# Nanobody substitutions against a DUF2383 domain-containing protein

The target is a DUF2383 domain-containing protein from Pseudomonadaceae.

Target sequence: MSQKTEQLNELIAIIRDGQRFYEHAHDEIKDERLQALFRDMAQAKHQVIQALAVKVAANHEAPASSGTLMGKLRQAYADARATLSSDEEATYIAQLEDAEDRILEAFEDAMESAQPDVRALLAVEMPKVRACHQRMRELKKA

Starting nanobody, numbered sequentially: QVQLVETGGGLVQPGGSLRLSCTASGFSLSNYFATWYRQAPGKQRELVAVIGIDGSDTNYTDSVRGRFTISRDNTKNMVYLQMNSLKPEDTAVYYCNVGGNGSWGQGTQVTVSS

Predicted starting complex, target first:
């Protein structure tokens, strides 16, 4: 597997963790406005994954199809905390915002080390990543 | 083989204290959050406490808040539950769990009775 594909697939897996976490939180909470928000956030993650996967496929390699163990652990941890919390929604929001921090950090790290063509792709996708992060940061503060 | 072994249970009078220990073997706890559950006779297993990977993020079910303290020592591969001011309603088998997985130990019996 090429160095470009390894880097992109690491990002894809981390972003897929985020997509799956939003889908999980959508299923766990009852507030319809939050459900709609979480569905939209999962779709945004899907779109970023698709853009990166096209680049991997263009290099004749397989895009990552799974998330990570850490992503599954983050979901299980959020569930345990929500079970013990008087405010389930605030708990999921805080854990999702933390996941967004991790995604943004991974994207920024990849930007610093990427070759020019990968860096250009990441730069196109970065505004969406930053918007998702900012949305959840503001929601956590509210 | 991955195993969780709970120890430290026993018979204690109301107002007493016990310290439960959970020893993990076959893997390292250092990358996993940990929980304590309990199950009283005829009841469903209930979550009692949770601790994050680094030991700073804890929470508790309301009935034990202020009386129980979850802690961990990653160098010893152990999780603890310090139980103070014990009440008869704390009587249960206590189980630890790691990472929210389906692996359970035998548990340790805590009985609070005059």
């Amino acid at each position: 597997m090429s160095q470009k594909t390894e880097q992109l697939n690491e990002l894809i897996a981390i972003i897929r963790d985020g997509q799956r976490f939003y889908e999980h939180a959508h299923d766990e909470i009852k507030d319809e406005r939050l459900q709609a928000l979480f569905r939209d956030m999962a779709q945004a993650k899907h779109q970023v994954i698709q853009a990166l996967a096209v680049k991997v496929a263009a290099n004749h390699e397989a895009p990552a199809s799974s998330g990570t163990l850490m992503g599954k652990l983050r979901q299980a941890y959020a569930d345990a905390r929500a079970t013990l919390s008087s405010d389930e929604e605030a708990t999921y929001i805080a854990q999702l915002e933390d996941a967004e921090d991790r995604i943004l950090e991974a994207f920024e790290d990849a930007m610093e080390s990427a070759q020019p063509d990968v860096r250009a792709l990441l730069a196109v996708e970065m505004p969406k990543v930053r918007a998702c992060h900012q949305r959840m940061r503001e929601l956590k503060k509210a | 083989q991955v195993q969780l072994v709970e120890t430290g249970g026993g018979l204690v009078q109301p107002g007493g204290s016990l310290r439960l220990s959970c020893t993990a073997s076959g893997f390292s706890l250092s990358n996993y959050f940990a929980t304590w559950y309990r199950q009283a006779p005829g009841k469903q297993r209930e979550l009692v406490a949770v601790i994050g990977i680094d030991g700073s993020d804890t929470n508790y079910t309301d009935s034990v808040r202020g009386r129980f303290t979850i802690s961990r020592d990653n160098t010893k591969n152990m999780v603890y539950l310090q139980m103070n001011s014990l009440k008869p309603e704390d009587t249960a088998v206590y189980y630890c769990n790691v990472g929210g997985n389906g692996s359970w130990g035998q548990g340790t019996q805590v009985t609070v009775s005059s």

All structures here, and all verdicts on whether a substitution helps binding, are computed rather than measured.

## T58->W and N59->T

This CDR2 mutant ranks about level with the starting design, which remains the incumbent. Position 58 only grazes target R81 as either threonine or tryptophan. T59 keeps the asparagine's contact with target L84 and adds R81. Nanobody D57 also gains a hydrogen bond to target Y77 and a salt bridge to R81, yet these additions bring no clear advantage.

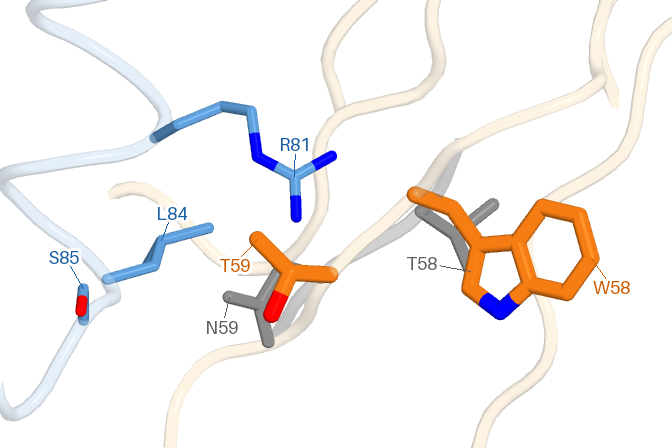
N59->T and T58->W near target R81, L84 and S85, with old side chains gray, new ones orange and target residues blue. Dashes in these pictures mark polar contacts in a single prediction; a bond that most other predictions lack is treated as absent in the text.

## G52->W and N59->T

The mutant scores above the starting design and becomes the incumbent. G52 in CDR2 hardly reaches target Y77, whereas W52 lies against M70, L73, R74 and Y77 on the target's helical surface. Nanobody I53 now meets target M70 and D57 hydrogen-bonds to Y77, although V50 loses L84. T59 again touches target R81 and L84. Since it also appeared in the neutral first mutant, the likelier source of the gain is the broad indole ring covering a largely nonpolar patch.

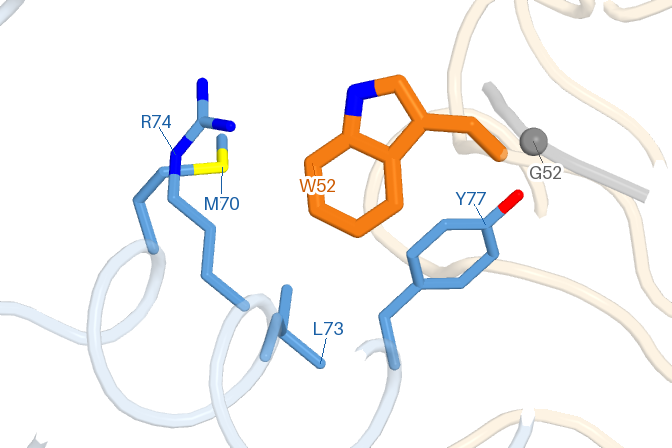
G52->W beside target M70, L73, R74 and Y77.

## W52->Q and D57->I

These substitutions rank far lower than the incumbent, and the mutant cannot be placed reliably on the target. Glutamine lacks the ring that covers target M70 through Y77. In the incumbent, D57 rests against target Y77, hydrogen-bonds to it through backbone and side chain, and pairs with positively charged R81. Isoleucine offers neither the charge nor the side-chain hydrogen bond. Either loss could be responsible.

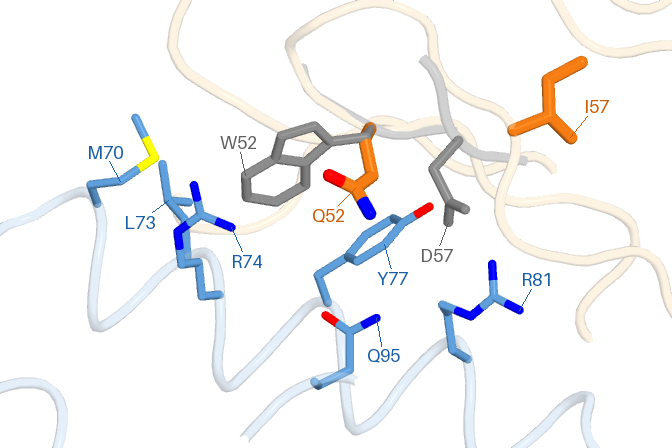
W52->Q and D57->I overlaid on the incumbent's pose, with target M70, L73, R74, Y77 and R81.

## Y32->I and T59->Y

The result is a much poorer predicted binder, with no dependable binding geometry. The pair removes a CDR1 ring that leans on target L73 and puts a bulky ring where T59 meets target R81 and L84. Lost coverage and crowding are both plausible causes.

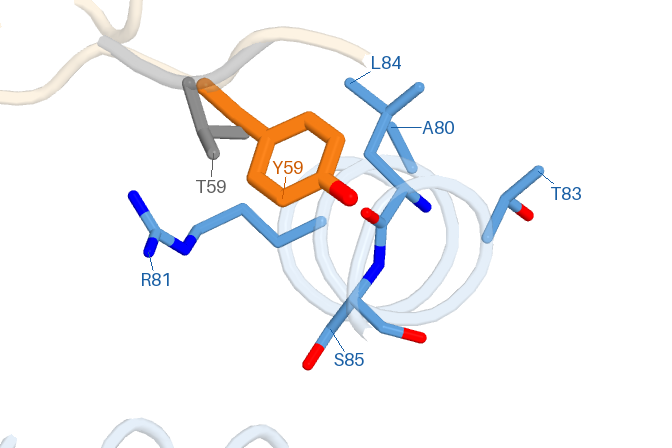
T59->Y overlaid on the incumbent's pose, near target A80, R81, T83 and L84.

## V50->N and T59->Y

This mutant comes out far behind in the prediction, and its placement is uncertain. V50 in CDR2 gives target Y77 a nonpolar neighbor, so a polar amide may suit the spot badly. Tyrosine at 59 is shared with the previous mutant and could equally be at fault.

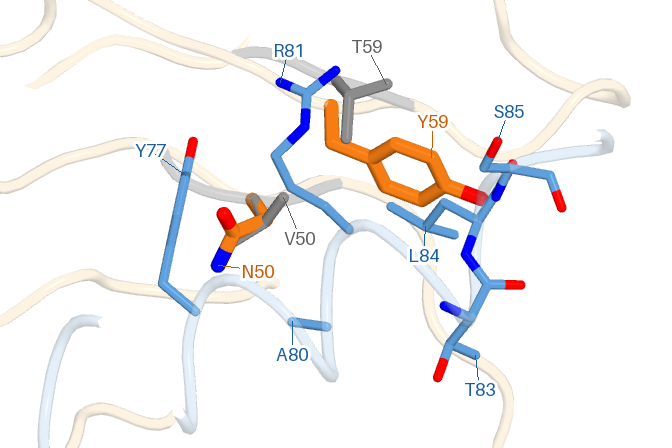
T59->Y and V50->N overlaid on the incumbent's pose, near target Y77, A80, R81 and L84.

## D57->Y and T59->M

The pair is predicted to destabilize the complex severely, leaving no trustworthy model of it. Tyrosine can hydrogen-bond but cannot replace the aspartate's salt bridge to target R81. Methionine also needs more room than threonine beside target R81 and L84.

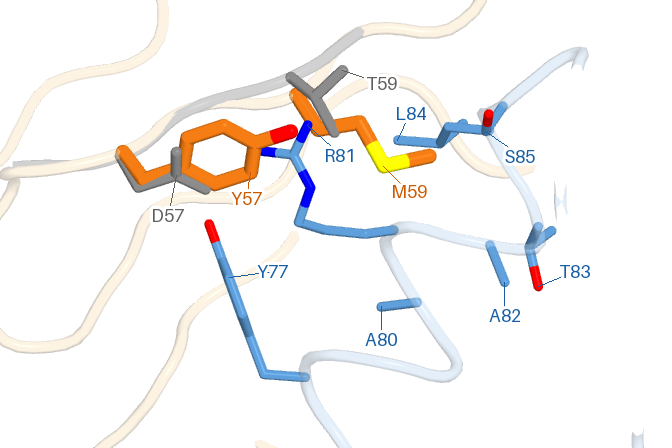
D57->Y and T59->M overlaid on the incumbent's pose, near target Y77, R81 and L84.

## N31->R and F33->L

This CDR1 mutant scores far below the incumbent. R31, like the asparagine, only brushes target L73, and L33 keeps the phenylalanine's contacts with target A76 and Y77. Nanobody V50 gains target A80, while T58 loses a backbone hydrogen bond to R81. These small shifts do not readily explain so large a drop, though leucine may fit against Y77 less well than a flat ring.

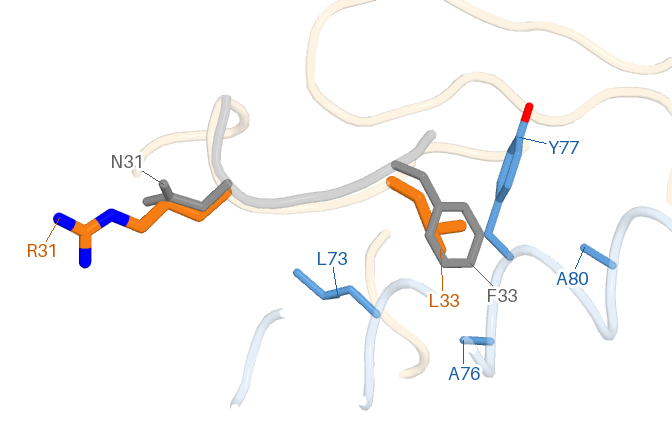
F33->L and N31->R with target L73, A76, Y77 and A80.

## F33->G and I51->P

The mutant ranks far lower, without a credible docked arrangement. Glycine removes the side chain that covers target A76 and Y77. Nanobody I51 scarcely meets Y77, but proline there could distort the strand leading into W52.

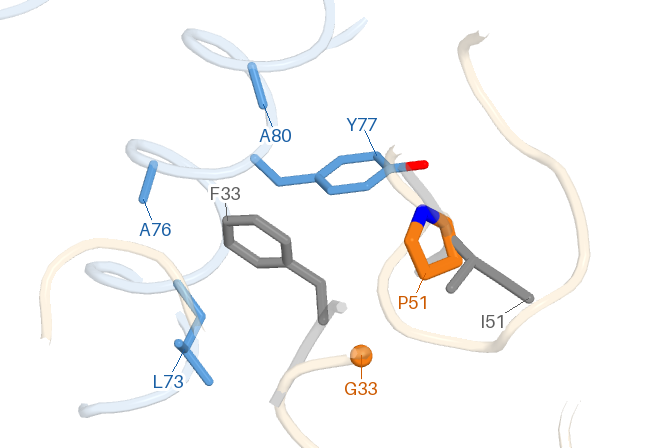
F33->G and I51->P overlaid on the incumbent's pose, with target L73, A76, Y77 and A80.

## F33->I and D57->I

These changes yield a far poorer predicted binder whose position is unresolved. Both affect neighbors of target Y77: the aromatic ring at 33 goes, as does the carboxylate at 57 that also engages R81. Keeping position 33 hydrophobic is not enough in this combination.

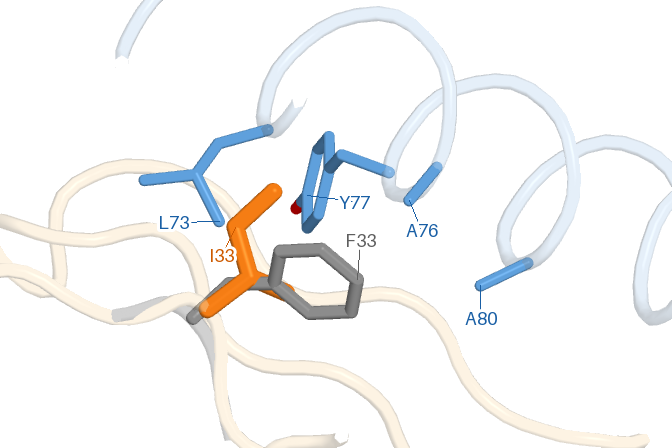
F33->I overlaid on the incumbent's pose, beside target L73, A76, Y77 and A80.

## V50->L and T58->W

The mutant comes out ahead in the prediction and becomes the incumbent, retaining W52 and T59. V50 touches only target Y77, while the longer leucine also reaches A80 and R81, plausibly filling space against the helix. W58 keeps the threonine's backbone hydrogen bond to target R81. Nanobody L47 loses target T83 and T59 loses L84. The new contacts point toward leucine, but tryptophan may contribute too.

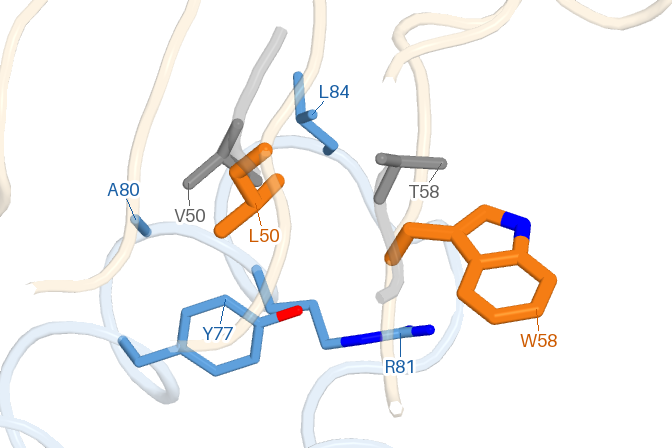
V50->L and T58->W near target Y77, A80, R81 and L84.

## W58->T and T59->N

Restoring both starting residues scores below the incumbent. The backbone hydrogen bond from position 58 to target R81 survives, N59 touches both R81 and L84, and nanobody L50 gains L84, so lost contacts do not explain the decline. The W58 and T59 pair, neutral in the starting design, appears to help once L50 and W52 are present.

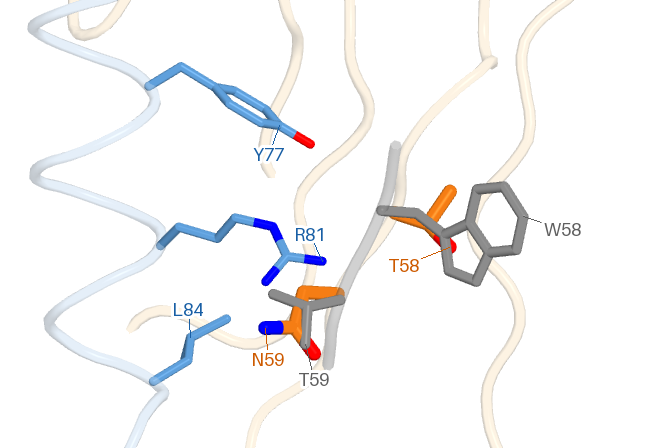
T59->N and W58->T near target Y77, R81 and L84.

## W58->P and T59->N

This version falls far behind in the prediction. P58 has no lasting contact with the target, so the backbone hydrogen bond to R81 disappears. N59 still touches target R81 and L50 gains L84, but nanobody Y32 loses L73. The mutant differs from the previous one only at 58, which implicates proline in the steeper fall. It has no backbone NH and may reshape the strand.

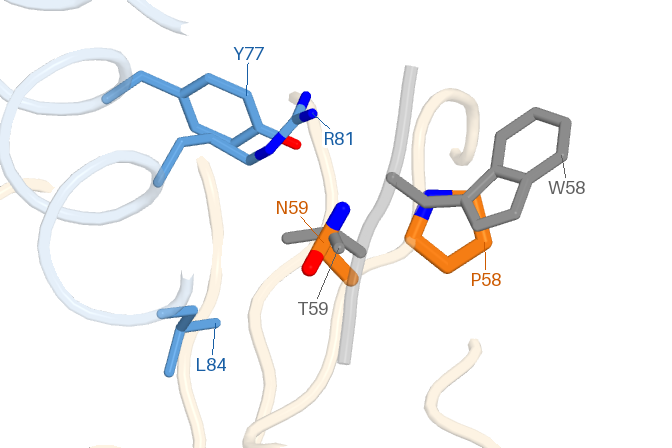
T59->N and W58->P near target Y77, R81 and L84.

## D57->H and W58->E

The substitutions are predicted to destabilize the complex greatly, and no reliable orientation emerges. Histidine lacks the negative charge that pairs with target R81. Glutamate supplies one next door without rescuing the mutant, perhaps because position 58 engages R81 through its backbone.

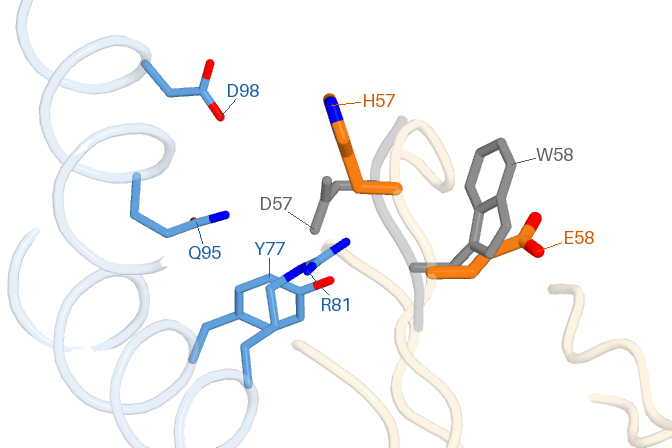
D57->H and W58->E overlaid on the incumbent's pose, with target Y77, R81, Q95 and D98.

## L50->I and G99->D

The mutant ranks far lower, and its docking is uncertain. Isoleucine branches closer to the backbone and may not match leucine's fit against target Y77, A80 and R81. Alternatively, replacing the CDR3 glycine that skims target L73 may constrain the loop or put a charge near a nonpolar surface.

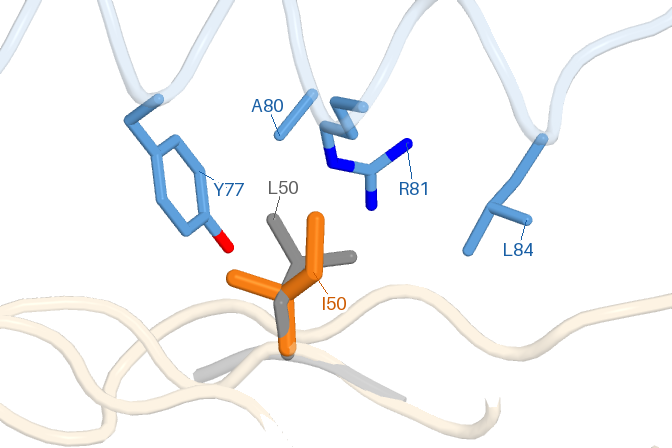
L50->I overlaid on the incumbent's pose, beside target Y77, A80, R81 and L84.

## I53->G and T59->I

This pair scores far below the incumbent, with no convincing model of the complex. Glycine gives up the hydrophobic contact between nanobody I53 and target M70. Isoleucine keeps threonine's branched shape beside target R81 but is larger and has no hydroxyl. Their effects cannot be separated.

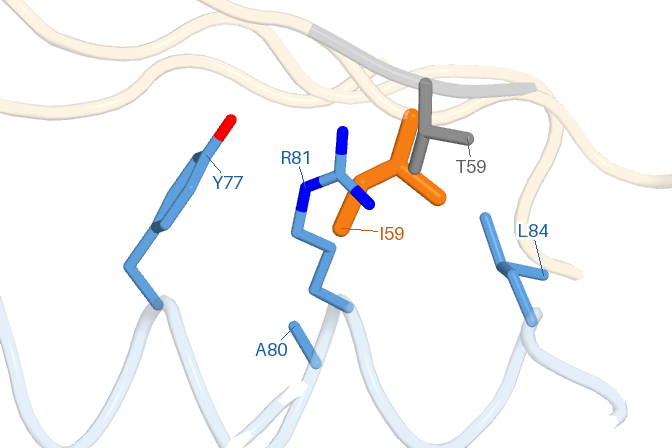
T59->I overlaid on the incumbent's pose, near target Y77, A80, R81 and L84.

## I51->F and T59->F

The mutant is a much poorer predicted binder and finds no well-defined position. I51 has only marginal contact with target Y77, so a ring there may mainly disturb the nanobody itself. F59 could crowd target R81, where threonine sits.

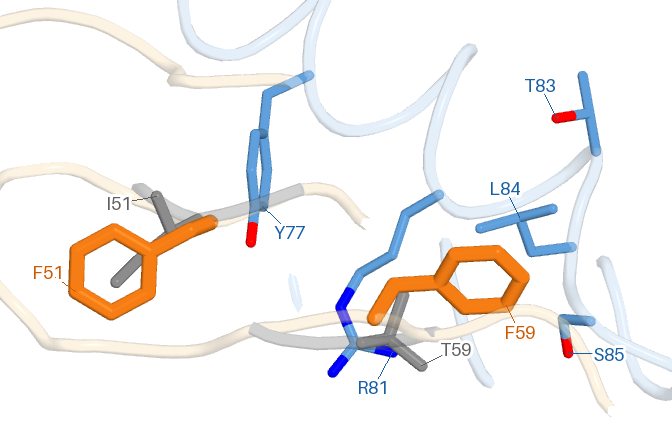
T59->F and I51->F overlaid on the incumbent's pose, near target Y77, R81, T83 and L84.

## The best design

The best design carries V50->L, G52->W, T58->W and N59->T. It ranks far higher than the start, and its interface is predicted with confidence.

Final sequence: QVQLVETGGGLVQPGGSLRLSCTASGFSLSNYFATWYRQAPGKQRELVALIWIDGSDWTYTDSVRGRFTISRDNTKNMVYLQMNSLKPEDTAVYYCNVGGNGSWGQGTQVTVSS

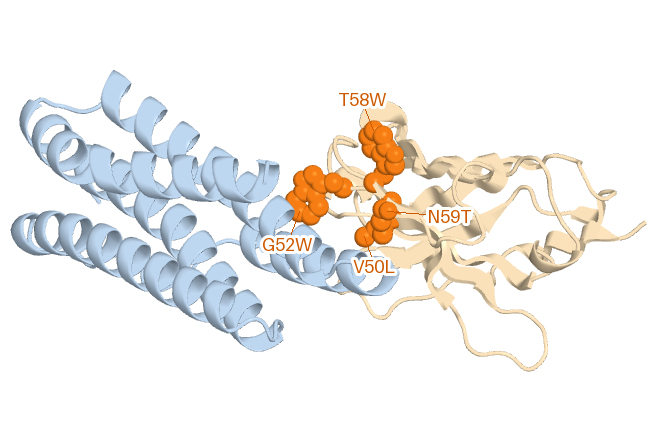
The final complex, with the target pale blue, the nanobody pale orange and side chains that differ from the start as orange spheres.

## What the target wants

The predictions favor broad hydrophobic coverage of the target's helical face from M70 to L84, mostly by CDR2. A large aromatic at nanobody position 52 spans target M70, L73, R74 and Y77, while leucine at 50 fits against Y77, A80 and R81. Around them, nanobody I53 covers target M70, Y32 covers L73, F33 covers L73, A76 and Y77, and framework L47 covers A80 and L84.

The favored polar anchor is aspartate at 57, which bonds to target Y77 and R81, supported by the backbone hydrogen bond from 58 to R81. Tryptophan at 58 with a compact threonine at 59 is preferred in the final setting.

The predictions argue against proline at 58. Replacing D57 or F33, shrinking W52, or putting a larger hydrophobic residue at 59 also accompanies steep drops. Each of those changes comes with a second substitution, so they are cautions rather than separately established effects.